# Designing a nanobody against rat cystatin-12

The target is cystatin-12 from Rattus norvegicus: KFIEIDKNEEEFAMSMEHVLFHFNENQNDDFAYKFLRVRRSLRKKYTQKYLVDLEMGRTLCGKYDEDIDNCPLQEGPGEKKVRCTYIVETRVWVTEFTILNSTCVQT

The starting nanobody, numbered sequentially like the target, is: EVQLVESGGGLVQPGGSLTLSCAASGFTFSIYLMAWYRQAPGKKRELVAFILYRGSKLYMDSVKGRFTISRDNAKNSVYLQMNSLRAEDTAVYYCAARSRSSSSYSWGQGTLVTVSS

Predicted complex (target, then binder):
Amino acid sequence: KFIEIDKNEEEFAMSMEHVLFHFNENQNDDFAYKFLRVRRSLRKKYTQKYLVDLEMGRTLCGKYDEDIDNCPLQEGPGEKKVRCTYIVETRVWVTEFTILNSTCVQT
Amino acid sequence: EVQLVESGGGLVQPGGSLTLSCAASGFTFSIYLMAWYRQAPGKKRELVAFILYRGSKLYMDSVKGRFTISRDNAKNSVYLQMNSLRAEDTAVYYCAARSRSSSSYSWGQGTLVTVSS
């Protein structure tokens, strides 16, 4: 059963960063997306499986540009936002992040 | 190819501080996970801390509160600030880099930290 956790918990924060990076590497858009907000932050009880439910927005920067977090969002005709829910197993002691499930929708 | 060069090791008294640096080249630094490992004589190499692509950090319990990992993507460098050093921290410290898709790290040559009176 998934329970609510603090989005600032270390393993959740790392899982969130990993899935954002994963999204940008795997999407076909030339522009990088950056984090907008966390909608849900959950962990499966007695496990290291995290539900990461987040919104991301398209920026003016490319996927491989530095400092995407400080890049302006596209507005008006270029505006694009997505909401993604990831299930991530995070094994920090071996520095491994495994995305078990992902679902994304444009919002 | 991937090159990692550690510096900043040395002899320091218990309670003292050191800053380790790792200069990286030969790859797109901003998309690599960076880590510090250490190996004491007769022991297995162990993770100390790691830092993700955009700055999320995690520390092993033995160093939490005393060590700080950071990265500067503009300088292609990763750092380990070590405070409140103890004799148990004596080890060769290794900088390590891994892309998200890689199953293994690339390693630097190591820098020796000795904590002794």
């Amino acid at each position: 059963k998934f329970i609510e956790i603090d989005k600032n918990e270390e393993e959740f924060a790392m899982s969130m960063e990993h899935v954002l990076f994963h999204f940008n590497e795997n999407q076909n858009d030339d522009f990088a997306y950056k984090f907008l907000r966390v909608r849900r932050s959950l962990r499966k009880k007695y496990t290291q499986k995290y539900l990461v439910d987040l919104e991301m927005g398209r920026t003016l920067c490319g996927k491989y540009d530095e400092d995407i977090d400080n890049c302006p969002l596209q507005e008006g005709p270029g505006e694009k936002k997505v909401r993604c829910t990831y299930i991530v197993e995070t094994r920090v002691w071996v520095t491994e992040f495994t995305i078990l499930n992902s679902t994304c929708v444009q919002t | 190819e991937v090159q990692l060069v550690e510096s900043g090791g040395g002899l320091v008294q218990p309670g003292g501080s050191l800053t380790l640096s790792c200069a990286a080249s030969g790859f797109t630094f901003s998309i690599y996970l960076m880590a510090w490992y250490r190996q004491a004589p007769g022991k297995k190499r162990e993770l100390v801390a790691f830092i993700l692509y955009r700055g999320s950090k995690l520390y092993m319990d033995s160093v939490k509160g005393r060590f700080t990992i950071s990265r500067d993507n503009a300088k292609n460098s990763v750092y380990l600030q070590m405070n409140s050093l103890r004799a148990e921290d004596t080890a060769v410290y290794y900088c390590a880099a891994r892309s998200r898709s890689s199953s293994s790290y690339s390693w630097g040559q190591g820098t020796l930290v000795t904590v002794s009176s």

Every structure and binding outcome described here comes from computation, not from experiment.

## Candidate 1: Leu52Arg

The nanobody's Leu52, in CDR2, rests against target Met14, Glu17 and Phe97. With arginine in its place, predicted affinity is far lower, and the starting design is retained. No reliable binding arrangement emerges, perhaps because a long, charged side chain fits poorly beside the nonpolar Met14 and Phe97.

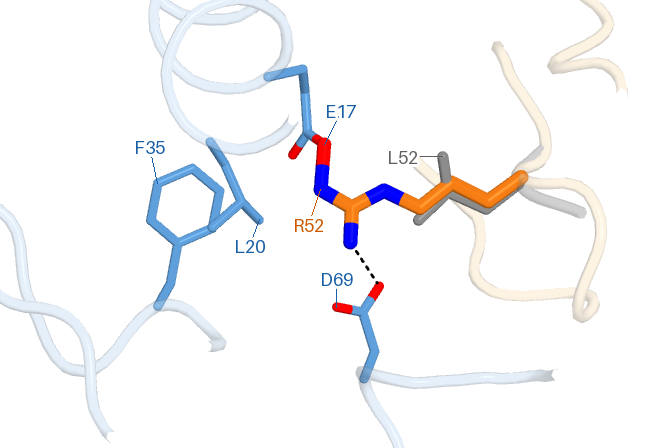
Leu52Arg, with the old binder laid onto the new pose, shows the old side chain in gray, the new one in orange, and target Glu17, Leu20, Phe35 and Asp69 in blue. Each close-up shows one of several predicted models, with close polar atoms joined by dashes; the text follows the consensus of the predictions, so the two can differ.

## Candidate 2: Arg100Val

Arg100 in the binder's CDR3 lies against target His18, Phe21 and Glu25, forming a salt bridge with the last. Substituting valine is predicted to boost binding greatly, making this the best design so far.

Val100 contacts target Phe21, His22 and Glu25. Elsewhere, binder Thr28 and Leu33 gain contacts with target Tyr64 and Phe97, respectively, while binder Lys64 loses its salt bridge to target Glu10. A compact hydrophobic group beside the Phe21 ring may be worth more than an ion pair, which must compete with water.

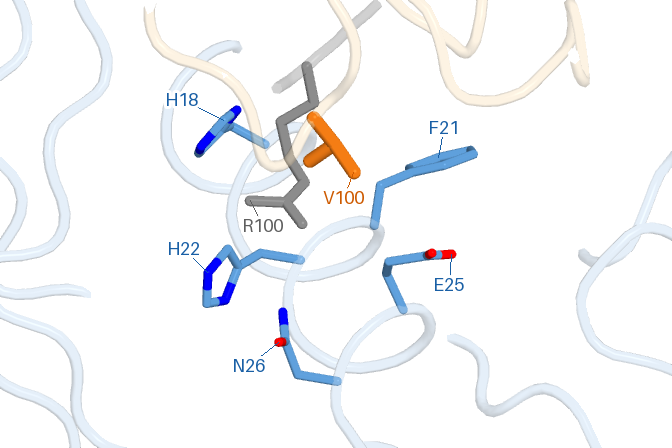
Arg100Val is shown with target His18, Phe21, His22, Glu25 and Asn26.

## Candidate 3: Leu52Arg

Arginine now replaces Leu52 in the binder carrying Val100, where the leucine still touches target Met14, Glu17 and Phe97. The substitution is predicted to impair binding severely and is discarded. Again the nanobody cannot be placed with confidence, suggesting that the preference for leucine holds with either residue at position 100.

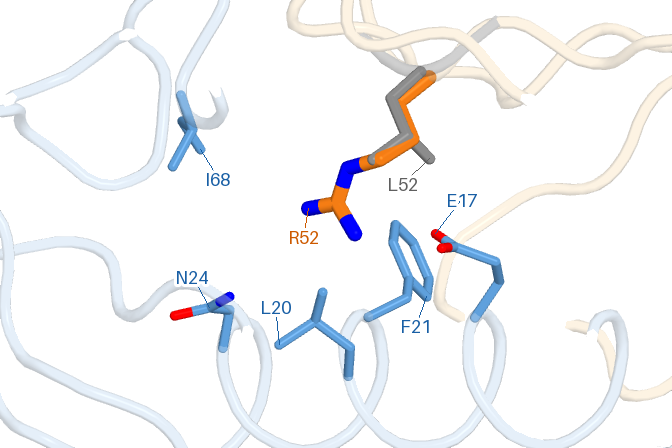
Leu52Arg is shown with target Glu17, Leu20, Phe21, Asn24 and Ile68, with the old binder laid onto the new pose.

## Candidate 4: Arg98Tyr

Binder Arg98, in CDR3, lies against target Thr95 and hydrogen-bonds to both its backbone and its side chain. Tyrosine here is predicted to diminish binding sharply, so arginine stays. The modelled complex is too uncertain to assign new contacts. A rigid ring with one hydroxyl probably cannot reproduce the bonding of arginine's flexible, donor-rich side chain.

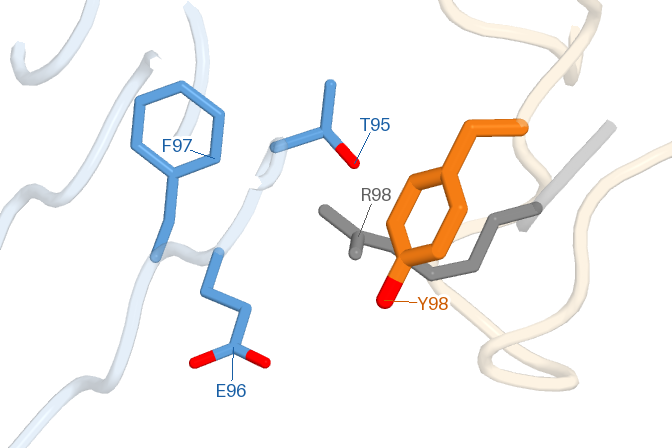
Arg98Tyr appears beside target Thr95, Glu96 and Phe97.

## Candidate 5: Ser56Leu

In the binder's CDR2, Ser56 touches target Met14 and hydrogen-bonds to Glu17. Predicted affinity is about the same with leucine, and serine is kept.

Leu56 lies along target Ala13, Met14 and Glu17, and the backbone of binder Ala74 gains a hydrogen bond to target Glu66. The added contacts may simply offset the loss of serine's hydrogen bond.

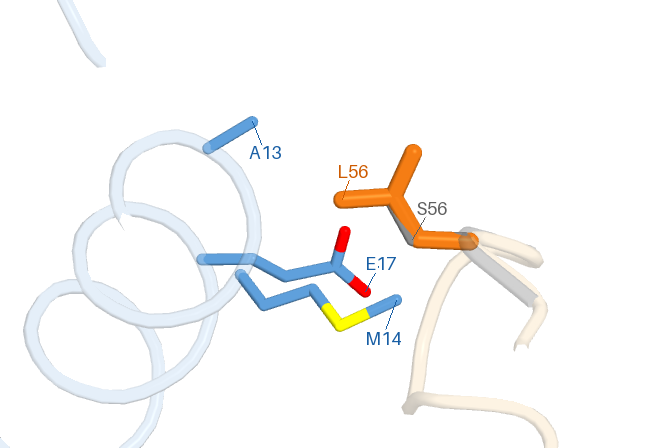
Ser56Leu is shown with target Ala13, Met14 and Glu17.

## Candidate 6: Tyr53Ser

Binder Tyr53, in CDR2, covers target Glu17, His18 and Phe21, hydrogen-bonding to His18 and, through its backbone, to Glu17. When it becomes serine, predicted affinity is much lower, and the candidate is dropped. There is no dependable pose to inspect. Serine keeps a hydroxyl but presumably lacks the reach and broad surface that the ring offers this target helix.

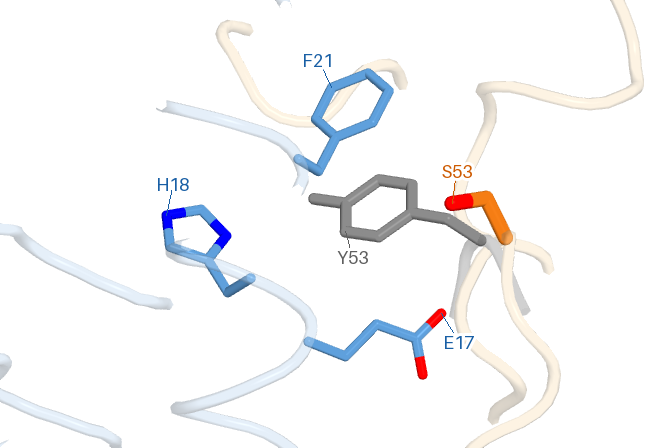
Tyr53Ser appears with target Glu17, His18 and Phe21.

## Candidate 7: Arg98Thr

Threonine replaces binder Arg98, the hydrogen-bonding partner of target Thr95. This is predicted to impair binding and is not carried forward.

Thr98 makes no consistent contact with the target, although binder Leu33 and Tyr37 pick up contacts with Thr95. Together with the tyrosine result, this suggests that the position needs both arginine's length and its arrangement of hydrogen-bond donors.

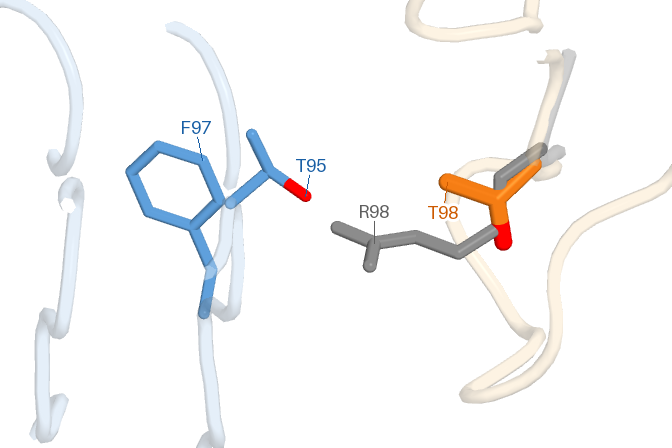
Arg98Thr is shown with target Thr95 and Phe97.

## Candidate 8: Ser101Asn

Ser101 in the binder's CDR3 only grazes target Glu25. With asparagine, predicted affinity is higher, and Asn101 joins Val100 in the best design so far.

The new residue hydrogen-bonds to target His22 and Asn26. Its amide, which both donates and accepts hydrogen bonds, probably reaches polar partners that are too distant for serine.

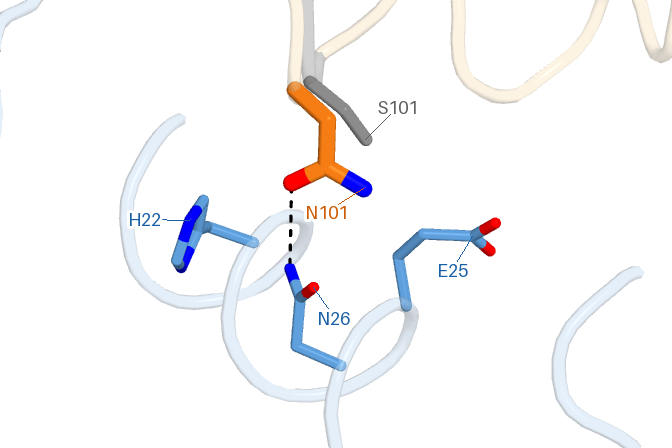
Ser101Asn appears beside target His22, Glu25 and Asn26.

## Candidate 9: Val100Thr

Binder Val100, which sits against target Phe21, His22 and Glu25, becomes threonine, exchanging a methyl group for a hydroxyl. The substitution is predicted to diminish binding greatly, and valine remains.

Thr100 touches target His18, Phe21 and His22. Binder Ile31 trades target Glu25 for Phe21, and binder Ser56 loses target Met14. Because valine and threonine have nearly the same shape, the likely cost is placing a polar group against the target's rings.

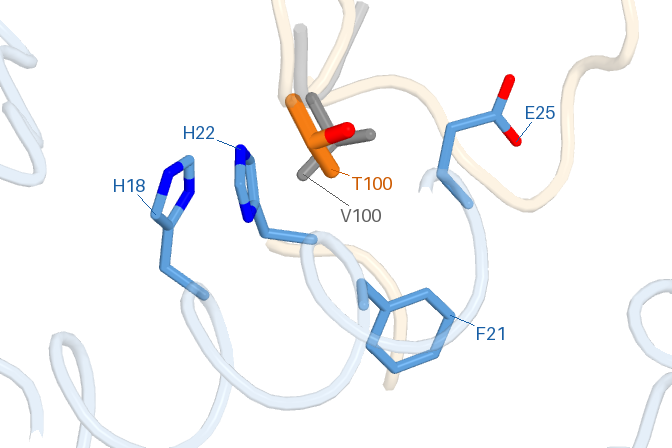
Val100Thr is shown with target His18, Phe21, His22 and Glu25.

## Candidate 10: Ser30Pro

In the binder's CDR1, Ser30 makes only glancing contact with target Phe21 and Tyr64. Proline is predicted to improve binding slightly and is adopted into the best design so far.

Pro30 brushes the same residues just as lightly, so the contacts do not explain the gain. Proline restricts backbone motion and might help hold the loop in a suitable shape.

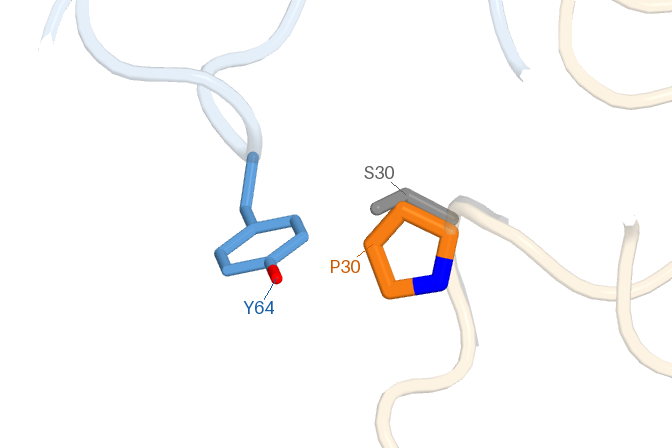
Ser30Pro appears with target Tyr64.

## Candidate 11: Phe50Ile

Binder Phe50, in CDR2, spans target Met14, Val92, Thr95 and Phe97. Predicted affinity is lower with isoleucine, so phenylalanine is retained.

Ile50 reaches only Thr95, and new contacts elsewhere, including binder Leu47 with target Trp93, do not appear to compensate. Both side chains are hydrophobic, which suggests that this largely nonpolar patch needs the breadth of the aromatic ring.

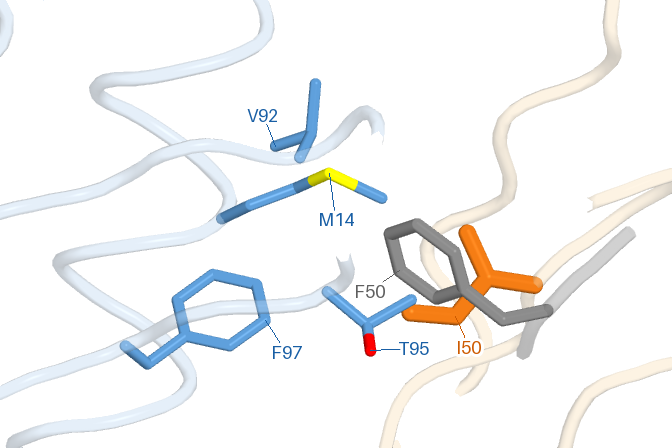
Phe50Ile is shown with target Met14, Val92, Thr95 and Phe97.

## Candidate 12: Val100Lys

Lysine takes the place of binder Val100, next to target Phe21, His22 and Glu25. It is predicted to impair binding heavily and is set aside.

Lys100 lies against target His18, Phe21 and Glu25 without forming a salt bridge, and binder Ile31 and Leu33 lose their previous contacts. Arginine, threonine and lysine all trail valine, consistent with a site that prefers a small, nonpolar side chain despite the nearby glutamate.

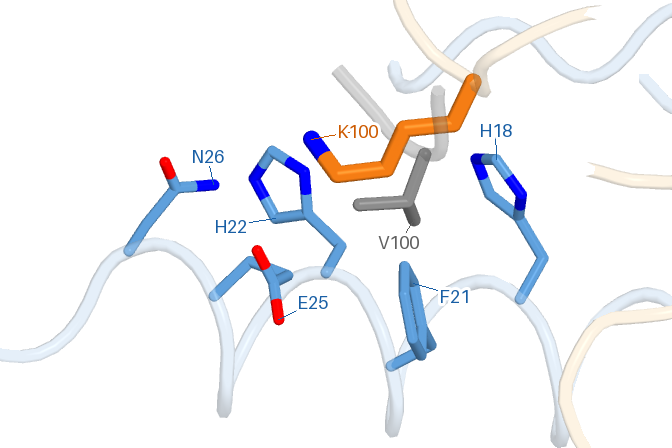
Val100Lys appears among target His18, Phe21, His22, Glu25 and Asn26.

## Candidate 13: Leu33Ala

Leu33 in the binder's CDR1 leans on target Phe97. Shortening it to alanine leaves predicted affinity essentially unchanged, and the best design so far keeps leucine.

Ala33 has no lasting contact with the target. Some binder packing against target Val92 and Thr95 also disappears, while binder Gly55 and Asn73 gain hydrogen bonds to target Glu17 and Glu66, respectively. Either leucine contributes little or these changes balance out.

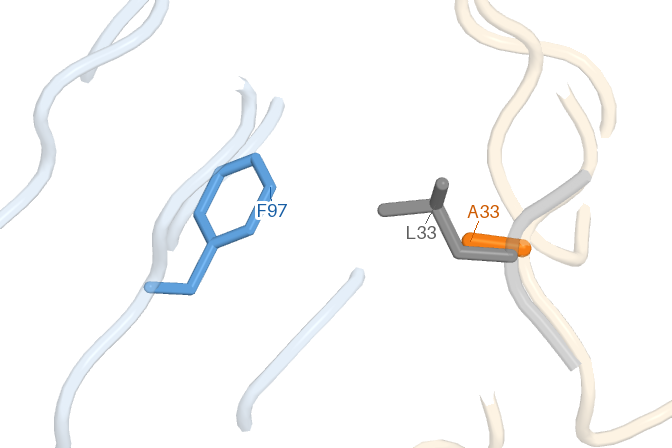
Leu33Ala is shown with target Phe97.

## Candidate 14: Arg54Ser

Binder Arg54, in CDR2, forms a salt bridge with target Asp69, touches Glu17 and Phe21, and makes a backbone hydrogen bond to Glu17. With serine, predicted affinity is far lower, so arginine stays.

Ser54 has only a hydrogen bond to target Glu17, and the contacts of the binder's CDR1 rearrange. Losing both the charge pair and the packing of the long side chain is the probable cause.

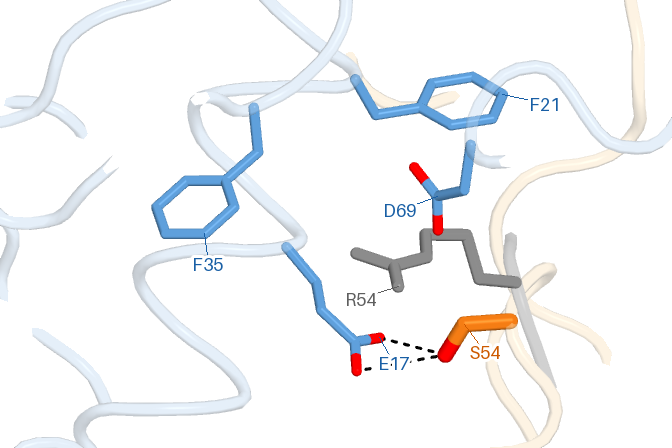
Arg54Ser appears with target Glu17, Phe21, Phe35 and Asp69.

## Candidate 15: Ile31Ser

Ile31 in the binder's CDR1 contacts target Glu25 and Tyr64. Serine makes little difference to predicted binding and is not adopted.

Ser31 merely skims those residues, while binder Arg54 gains a salt bridge to target Glu17 and a contact with Phe35. Isoleucine's packing therefore seems dispensable, or at least replaceable by gains elsewhere.

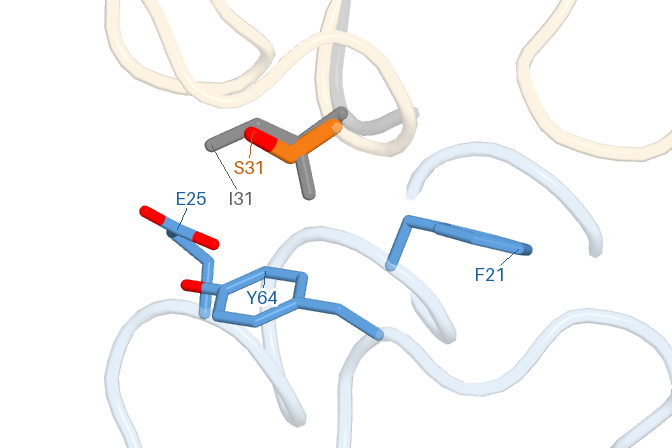
Ile31Ser is shown with target Phe21, Glu25 and Tyr64.

## Candidate 16: Ile31Arg

Binder Ile31, still against target Glu25 and Tyr64, becomes arginine. This substitution is predicted to diminish binding greatly, and isoleucine is kept.

Arg31 instead meets target Phe21 and hydrogen-bonds to the backbone of target Lys63. Since serine is tolerated, lost isoleucine packing is unlikely to be the whole explanation. Added length or positive charge is the more plausible burden.

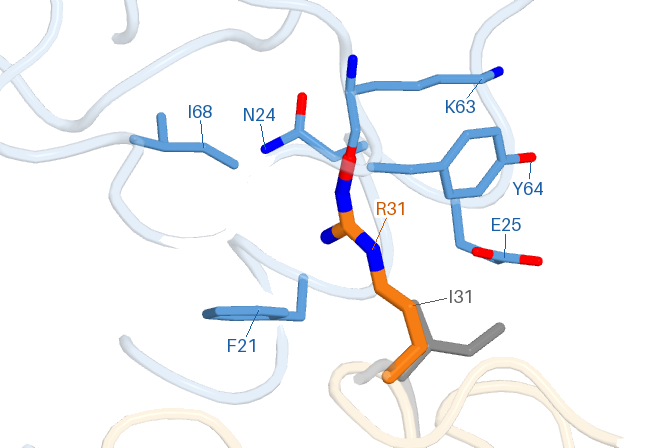
Ile31Arg appears among target Phe21, Asn24, Glu25, Lys63, Tyr64 and Ile68.

## The resulting design

The best design overall is candidate 10, which carries Ser30Pro, Arg100Val and Ser101Asn. Its predicted affinity is far higher than that of the starting nanobody, and its interface is modelled with confidence.

Its sequence is: EVQLVESGGGLVQPGGSLTLSCAASGFTFPIYLMAWYRQAPGKKRELVAFILYRGSKLYMDSVKGRFTISRDNAKNSVYLQMNSLRAEDTAVYYCAARSVNSSSYSWGQGTLVTVSS

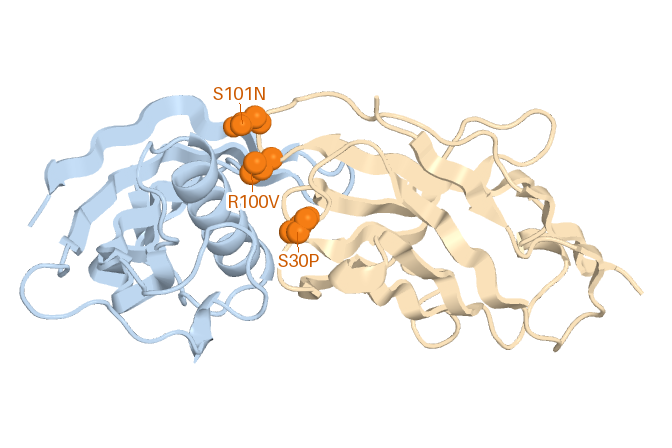
The final complex shows the target in pale blue and the binder in pale orange, with the side chains changed by Ser30Pro, Arg100Val and Ser101Asn as orange spheres.

## What this target wants from a binder

The predictions favor a CDR2 that combines nonpolar packing with well-placed polar groups. It needs a broad aromatic side chain at binder position 50 and leucine at 52 against target Met14 and Phe97, tyrosine at 53 over target His18 and Phe21, and arginine at 54 reaching target Asp69.

In CDR3, they favor arginine at 98 to hydrogen-bond with target Thr95, a compact hydrophobic residue at 100 beside target Phe21, and asparagine at 101 for target His22 and Asn26. Proline at binder position 30 adds a slight predicted benefit, while positions 31, 33 and 56 tolerate serine, alanine and leucine, respectively.

The predictions argue against shrinking binder residues 50, 53, 54 or 98, placing tyrosine at 98, introducing arginine at 31 or 52, and putting a polar or positively charged side chain at 100. A nearby target glutamate is not, by itself, a reason to add positive charge.